# Shaping a nanobody against a DUF2007 domain

A tryptophan set in a helix, with valine and alanine on neighboring turns, marks this site on a DUF2007 domain-containing protein from Chloroflexota. Acidic residues flank the patch, and a second helical stretch lies nearby.

Target sequence: MVADKPDPLVKIAVARDEVEANVWKDALEQDGIKPYVKSLDPLTPLGVAPSLPASFELYVRSADEKRARWILGQDQPSG

Starting nanobody: QVQLVESGGGLVQAGDSLTLSCAASGRTFSNYAFGWFRQHPGKEREFVASISRDGRETYYADSVKGRFTISRDDVKNMVYLQMNSLKPEDTAVYYCAATPTIGPSTDRERYHYWGQGTQVTVSS

The two are predicted to dock like this:
Amino acid sequence: MVADKPDPLVKIAVARDEVEANVWKDALEQDGIKPYVKSLDPLTPLGVAPSLPASFELYVRSADEKRARWILGQDQPSG
Amino acid sequence: QVQLVESGGGLVQAGDSLTLSCAASGRTFSNYAFGWFRQHPGKEREFVASISRDGRETYYADSVKGRFTISRDDVKNMVYLQMNSLKPEDTAVYYCAATPTIGPSTDRERYHYWGQGTQVTVSS
Repeated sequence: MVADKPDPLVKIAVARDEVEANVWKDALEQDGIKPYVKSLDPLTPLGVAPSLPASFELYVRSADEKRARWILGQDQPSG
Repeated sequence: QVQLVESGGGLVQAGDSLTLSCAASGRTFSNYAFGWFRQHPGKEREFVASISRDGRETYYADSVKGRFTISRDDVKNMVYLQMNSLKPEDTAVYYCAATPTIGPSTDRERYHYWGQGTQVTVSS
């Protein structure tokens, strides 16, 4: 049976490169949170050869959002 | 993944200084904030000091403020804890730990990677 309740993916972070994305992905997986990584190249949809670093968007299911943000330290004040 | 190895512990006298080192392996060093924790006999690990990914922010436990300094060297992939004016109460096993947060964290549960620990013993 397919679940009736929506559980959308929520973007929680944008990594500067693949290494950073994997660090965050691994941390979430260790805490039992399923991460989803979307690789973006800002020039690929325009048919231009990639000359800029790709960015990586990190998503989790909405039920996991609060805990995922806590693991990544997004709930802490700067300084 | 990061692997952490502490060194520099030993037996010293009250009032002495000691520098702990933490060697981090792997190409992911710059993607972590780091902390030092310590464990007194029969107690849980307690926070000592932490430093942000970019090295610009630090936190210290009240018991060590003014005496201890955390630093990082992103070229050598090293984290340091300079311990001055050591007291017998500082006797503990000291652990280096890494967290994926951008800023420093005092919360032990955010640290995913830990070293084996190094013993510091301060005698009167």

The structures and binding effects here are model predictions, so experiments might tell a different story. Numbering runs sequentially along each chain, without an antibody scheme. Each mutant is made from the best design so far and compared with it, and every swap is in the nanobody.

## H112R

H112, in CDR3, lies against the target's A27 and Q30 and hydrogen-bonds to the A27 backbone. Arginine is expected to make little difference. It trades those contacts for a salt bridge to target D31 and packing on D31 and I71, apparently an even exchange. The starting design stays.

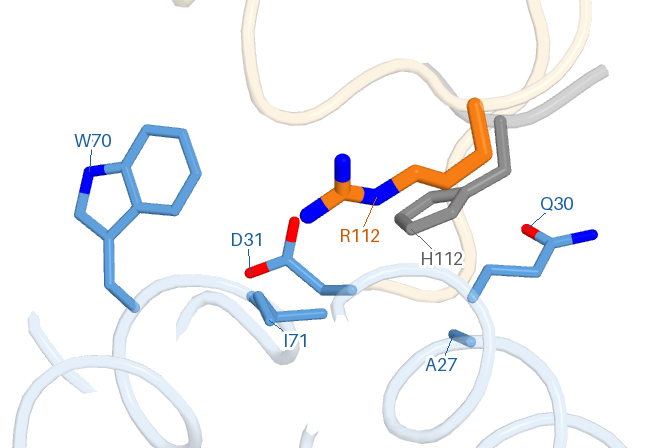
H112R near target A27, Q30, D31 and I71, with the old side chain gray, the new one orange and target residues blue. Each close-up shows one of several predicted models, with close polar atoms joined by dashes; the description keeps to bonds found in a majority of the models.

## Y32L

Y32, in CDR1, rests on the target's V23. This swap is expected to hurt, and the mutant cannot be placed reliably on the target. Leucine is hydrophobic but may be a poor substitute for a broad, flat ring. Y32 is kept.

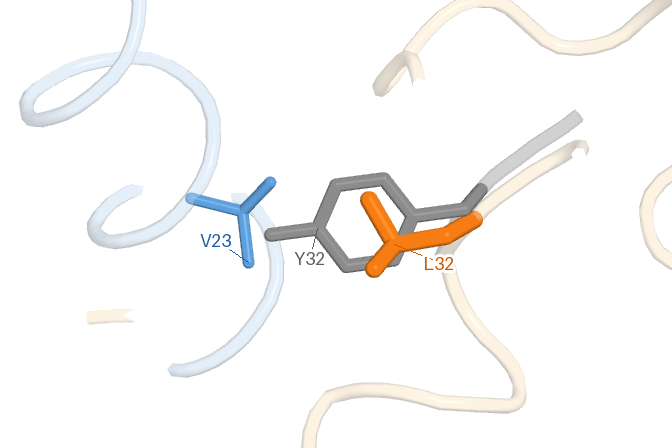
Y32L beside target V23.

## T101Q

T101, in CDR3, sits against the target's L72 and G73. Glutamine is expected to help, making this the best design so far. It touches the same residues, while the nanobody's H112 gains a backbone hydrogen bond with target Q30. The longer, unbranched side chain may let the loop settle differently, though its own contacts do not explain the gain.

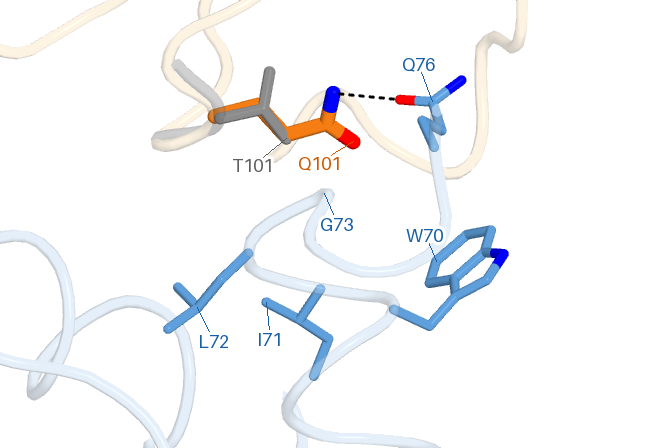
T101Q with target W70, I71, L72, G73 and Q76.

## N31Y/S105Y/Y113H

N31, in CDR1, contacts the target's E20 and V23. In CDR3, S105 grazes target Q76, and Y113 packs against and hydrogen-bonds to Q30. Together the swaps are expected to hurt, and none is carried forward.

Y31 hydrogen-bonds to target D17 and covers D17, V19 and E20. Y105 only brushes G73, and H113 loses the bond to Q30. The weakened hold on Q30 could be the cost, but the swaps cannot be judged separately.

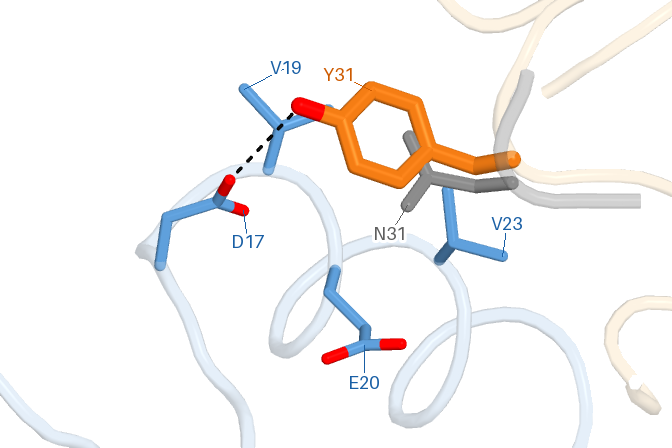
N31Y with target D17, V19, E20 and V23.

## Y32F/R53K/P100L

Y32 lies on the target's V23, and R53, in CDR2, forms a salt bridge with E20. P100, in CDR3, touches A27 and makes a backbone hydrogen bond with W24. The combination is expected to hurt badly, yields no dependable pose and is dropped. A missing hydroxyl, a reshaped positive group or a bulkier loop residue could each be responsible.

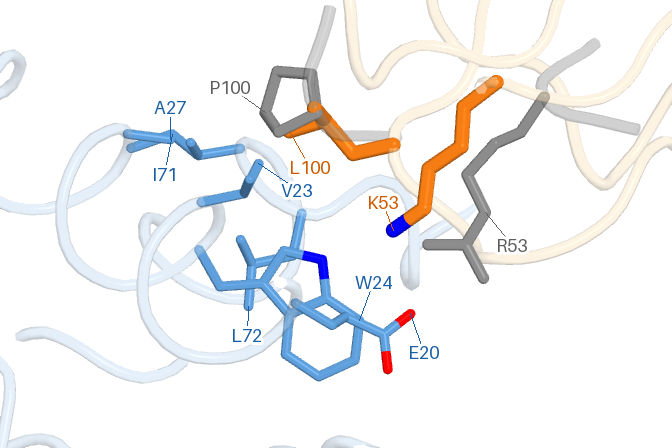
P100L and R53K with target E20, V23, W24, A27, I71 and L72.

## R110K

R110, in CDR3, forms a salt bridge with the target's D75, hydrogen-bonds to the W70 backbone and packs against W70 and Q76. Lysine is expected to hurt severely, with no trustworthy binding position emerging. Since the charge is preserved, the site probably needs arginine's flat guanidinium group, which can pack and bond in several directions at once. R110 stays.

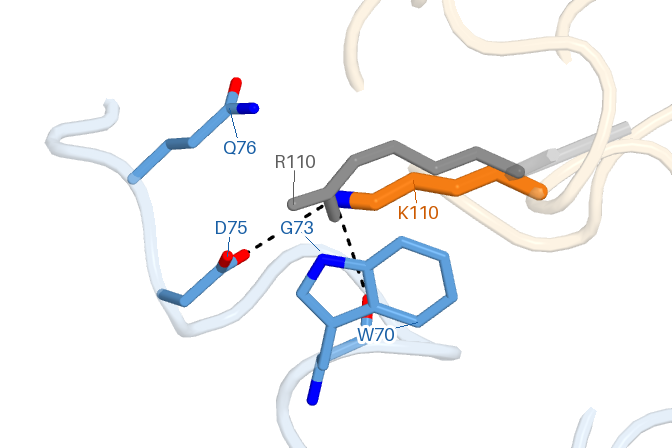
R110K with target W70, G73, D75 and Q76.

## S105H

S105 makes only glancing contact with the target's Q76. Histidine here is expected to hurt greatly, leaving the pose uncertain, so serine remains. That faint contact cannot explain the loss. A ring may disturb the loop's shape, which would also fit the earlier mutant containing S105Y.

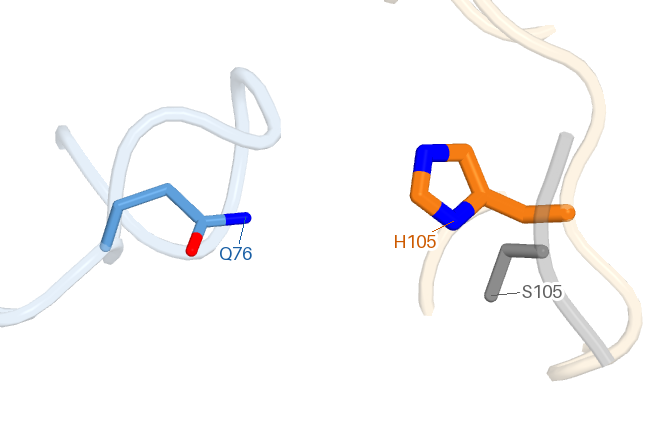
S105H near target Q76.

## E57N/P100G/D107F

E57, in CDR2, has no consistent target contact. P100 meets the target's W24 and A27, while D107, in CDR3, just brushes W70. This mutant is expected to hurt a great deal and is set aside. It has no reliable pose to inspect. Glycine might loosen CDR3 and remove packing, but the other swaps may be equally to blame.

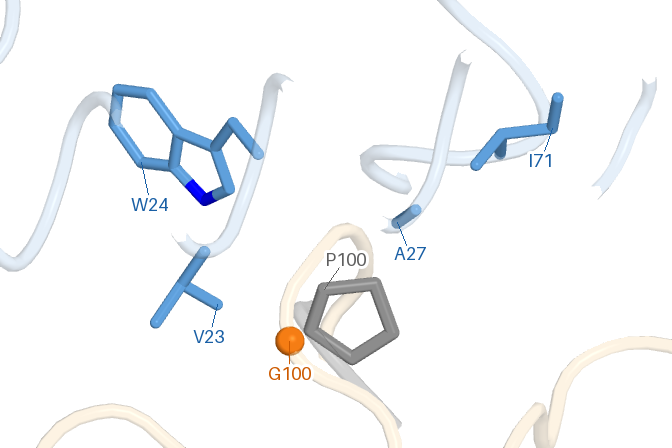
P100G, laid onto the earlier design's pose, with target V23, W24, A27 and I71.

## N31Y/D107E/H112R

N31 touches the target's E20 and V23, and D107 skims W70. H112 now contacts A27, Q30 and I71, with a backbone hydrogen bond to Q30. The set is expected to help, and all three swaps enter the best design so far.

Y31 hydrogen-bonds to target D17 and spreads across D17, V19, E20 and V23. E107 hydrogen-bonds to Q76, and R112 pairs with D31. The broader CDR1 contact is a plausible contributor, especially as H112R alone changed little earlier, but this mutant cannot apportion credit.

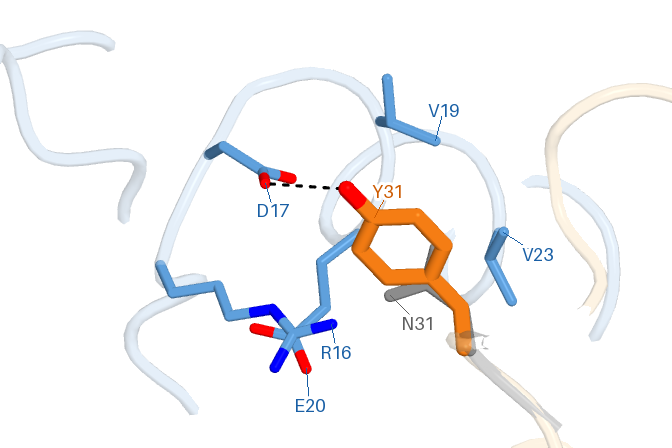
N31Y with target R16, D17, V19, E20 and V23.

## Y31G

Y31 bonds to the target's D17 and lies along V19, E20 and V23. Removing its side chain is expected to hurt. Glycine loses D17 and scarcely reaches the others, suggesting that tyrosine's coverage matters. The nanobody's I102 gains contacts with target L72 and Q74, evidently too little compensation. Y31 is retained.

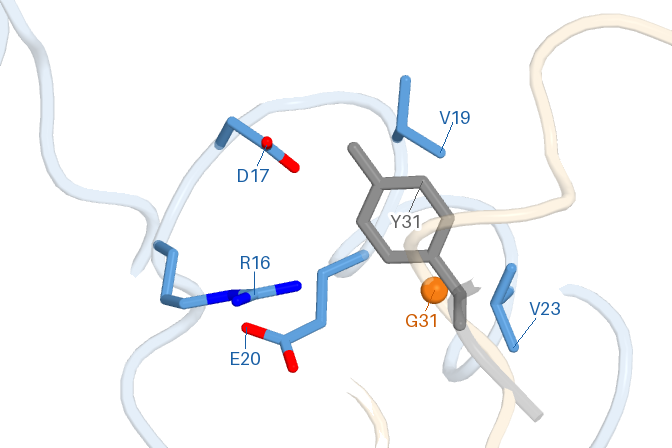
Y31G with target R16, D17, V19, E20 and V23.

## R112Q

R112 forms a salt bridge with the target's D31. With glutamine, predicted binding is essentially unchanged. Q112 rests on target A27 and hydrogen-bonds to its backbone, much as histidine did, so the salt bridge seems replaceable. The best design so far keeps arginine.

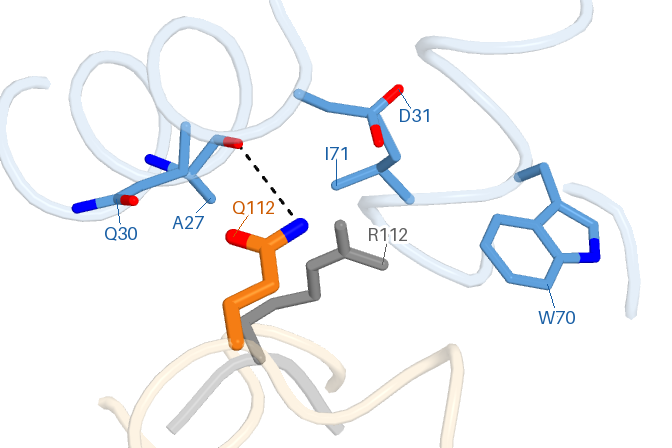
R112Q with target A27, Q30, D31, W70 and I71.

## Y31A

Y31 spans the target's surface from D17 to V23. Alanine is expected to hurt and is not adopted. It still packs on V19, E20 and V23 but cannot reach D17, so a small hydrophobic contact appears insufficient.

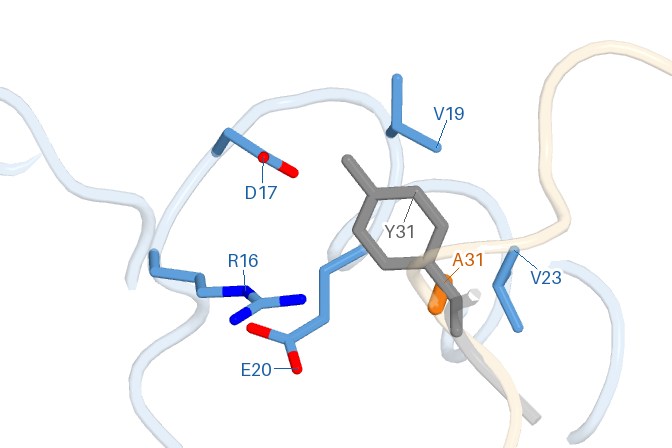
Y31A with target R16, D17, V19, E20 and V23.

## P100V

P100 touches the target's A27 and makes a backbone hydrogen bond with W24. Valine is expected to help, and this mutant becomes the best design so far. V100 keeps that bond and packs on V23 and W24 as well as A27, while the nanobody's R112 gains contact with target Q30.

A compact, branched side chain likely fits this hydrophobic patch more fully. Leucine and glycine appeared here only alongside other swaps, so they set no firm size limits.

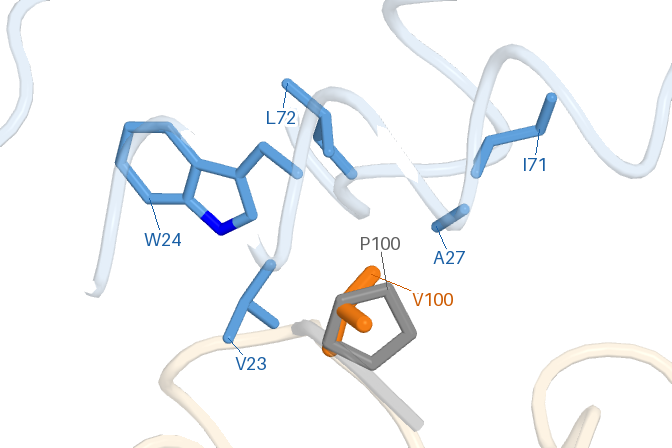
P100V with target V23, W24, A27, I71 and L72.

## R112L

R112 now lies against the target's Q30 while pairing with D31. Leucine is expected to leave binding about the same, so arginine stays. L112 packs on target A27, and the nanobody's V100 gains contact with L72 as Y113 loses its bond to Q30. Extra packing may offset the lost polar contacts.

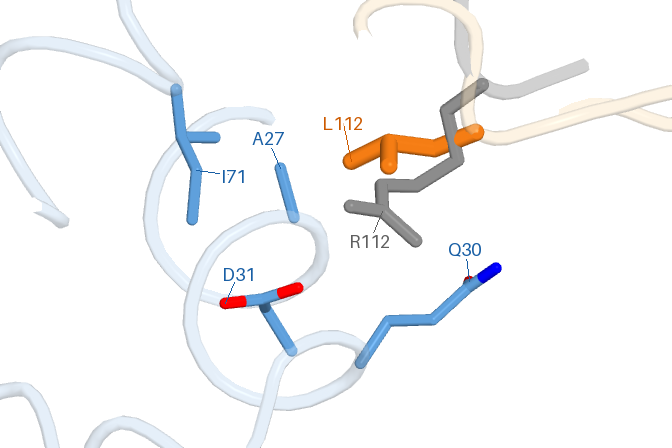
R112L with target A27, Q30, D31 and I71.

## Y31F

Y31 lays its ring over the target's V19, E20 and V23 and hydrogen-bonds to D17. The swap to phenylalanine is expected to hurt, and tyrosine is kept. F31 preserves the packing on V19, E20 and V23 but loses D17 entirely. Since the side chains differ only by a hydroxyl, that group's bond to D17 probably matters.

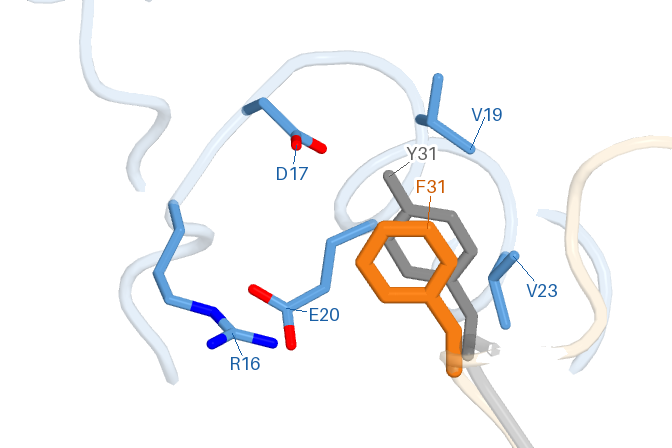
Y31F with target R16, D17, V19, E20 and V23.

## Y31D

Y31 contacts the target's acidic D17 and E20 along with V19 and V23. Aspartate is expected to hurt, so it is not carried forward. It forms a salt bridge with target R16 but brings negative charge close to D17 and E20 and loses V19. Repulsion and the missing bond to D17 likely outweigh the new pairing.

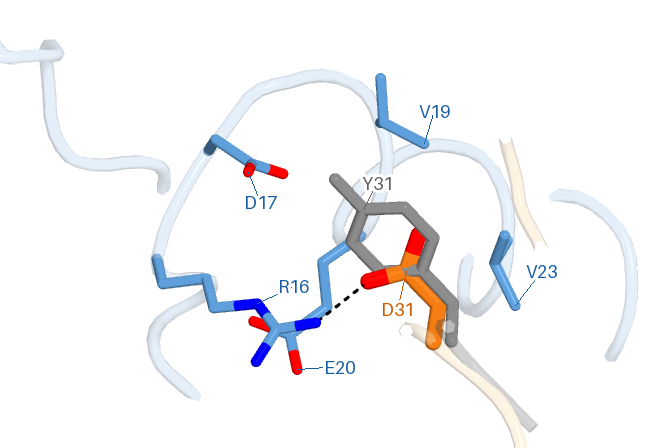
Y31D with target R16, D17, V19, E20 and V23.

## The resulting design

The best design overall carries N31Y/P100V/T101Q/D107E/H112R. It is predicted to bind far better than the starting nanobody, with moderate confidence in the modelled interface.

Final nanobody: QVQLVESGGGLVQAGDSLTLSCAASGRTFSYYAFGWFRQHPGKEREFVASISRDGRETYYADSVKGRFTISRDDVKNMVYLQMNSLKPEDTAVYYCAATVQIGPSTERERYRYWGQGTQVTVSS

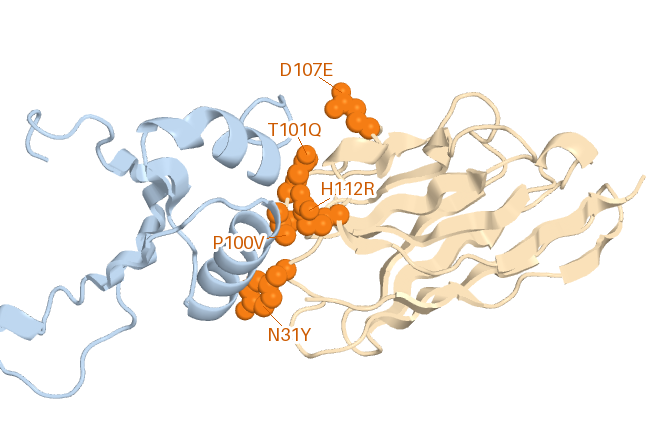
The whole final complex, with the target pale blue, the nanobody pale orange and side chains that differ from the start as orange spheres.

## What this target wants

Along the target's V19–A27 helix face, the predictions favor tyrosine at nanobody position 31, supplying both a ring for packing and a hydroxyl for target D17. They also favor valine at 100 against V23, W24 and A27, and tyrosine over leucine at 32. The nanobody's R53 and Y113 engage target E20 and Q30, though neither was changed alone.

On the other side, they favor arginine at 110 for target W70 and D75, and glutamine at 101 beside L72, G73 and Q76. Position 112 tolerates charged, polar and hydrophobic side chains. E107 has no steady contact in the final model, so its value is uncertain.

The choices predicted to weaken binding are a small, acidic or hydroxyl-free side chain at 31, leucine at 32, lysine at 110, and histidine, or perhaps any ring, at 105.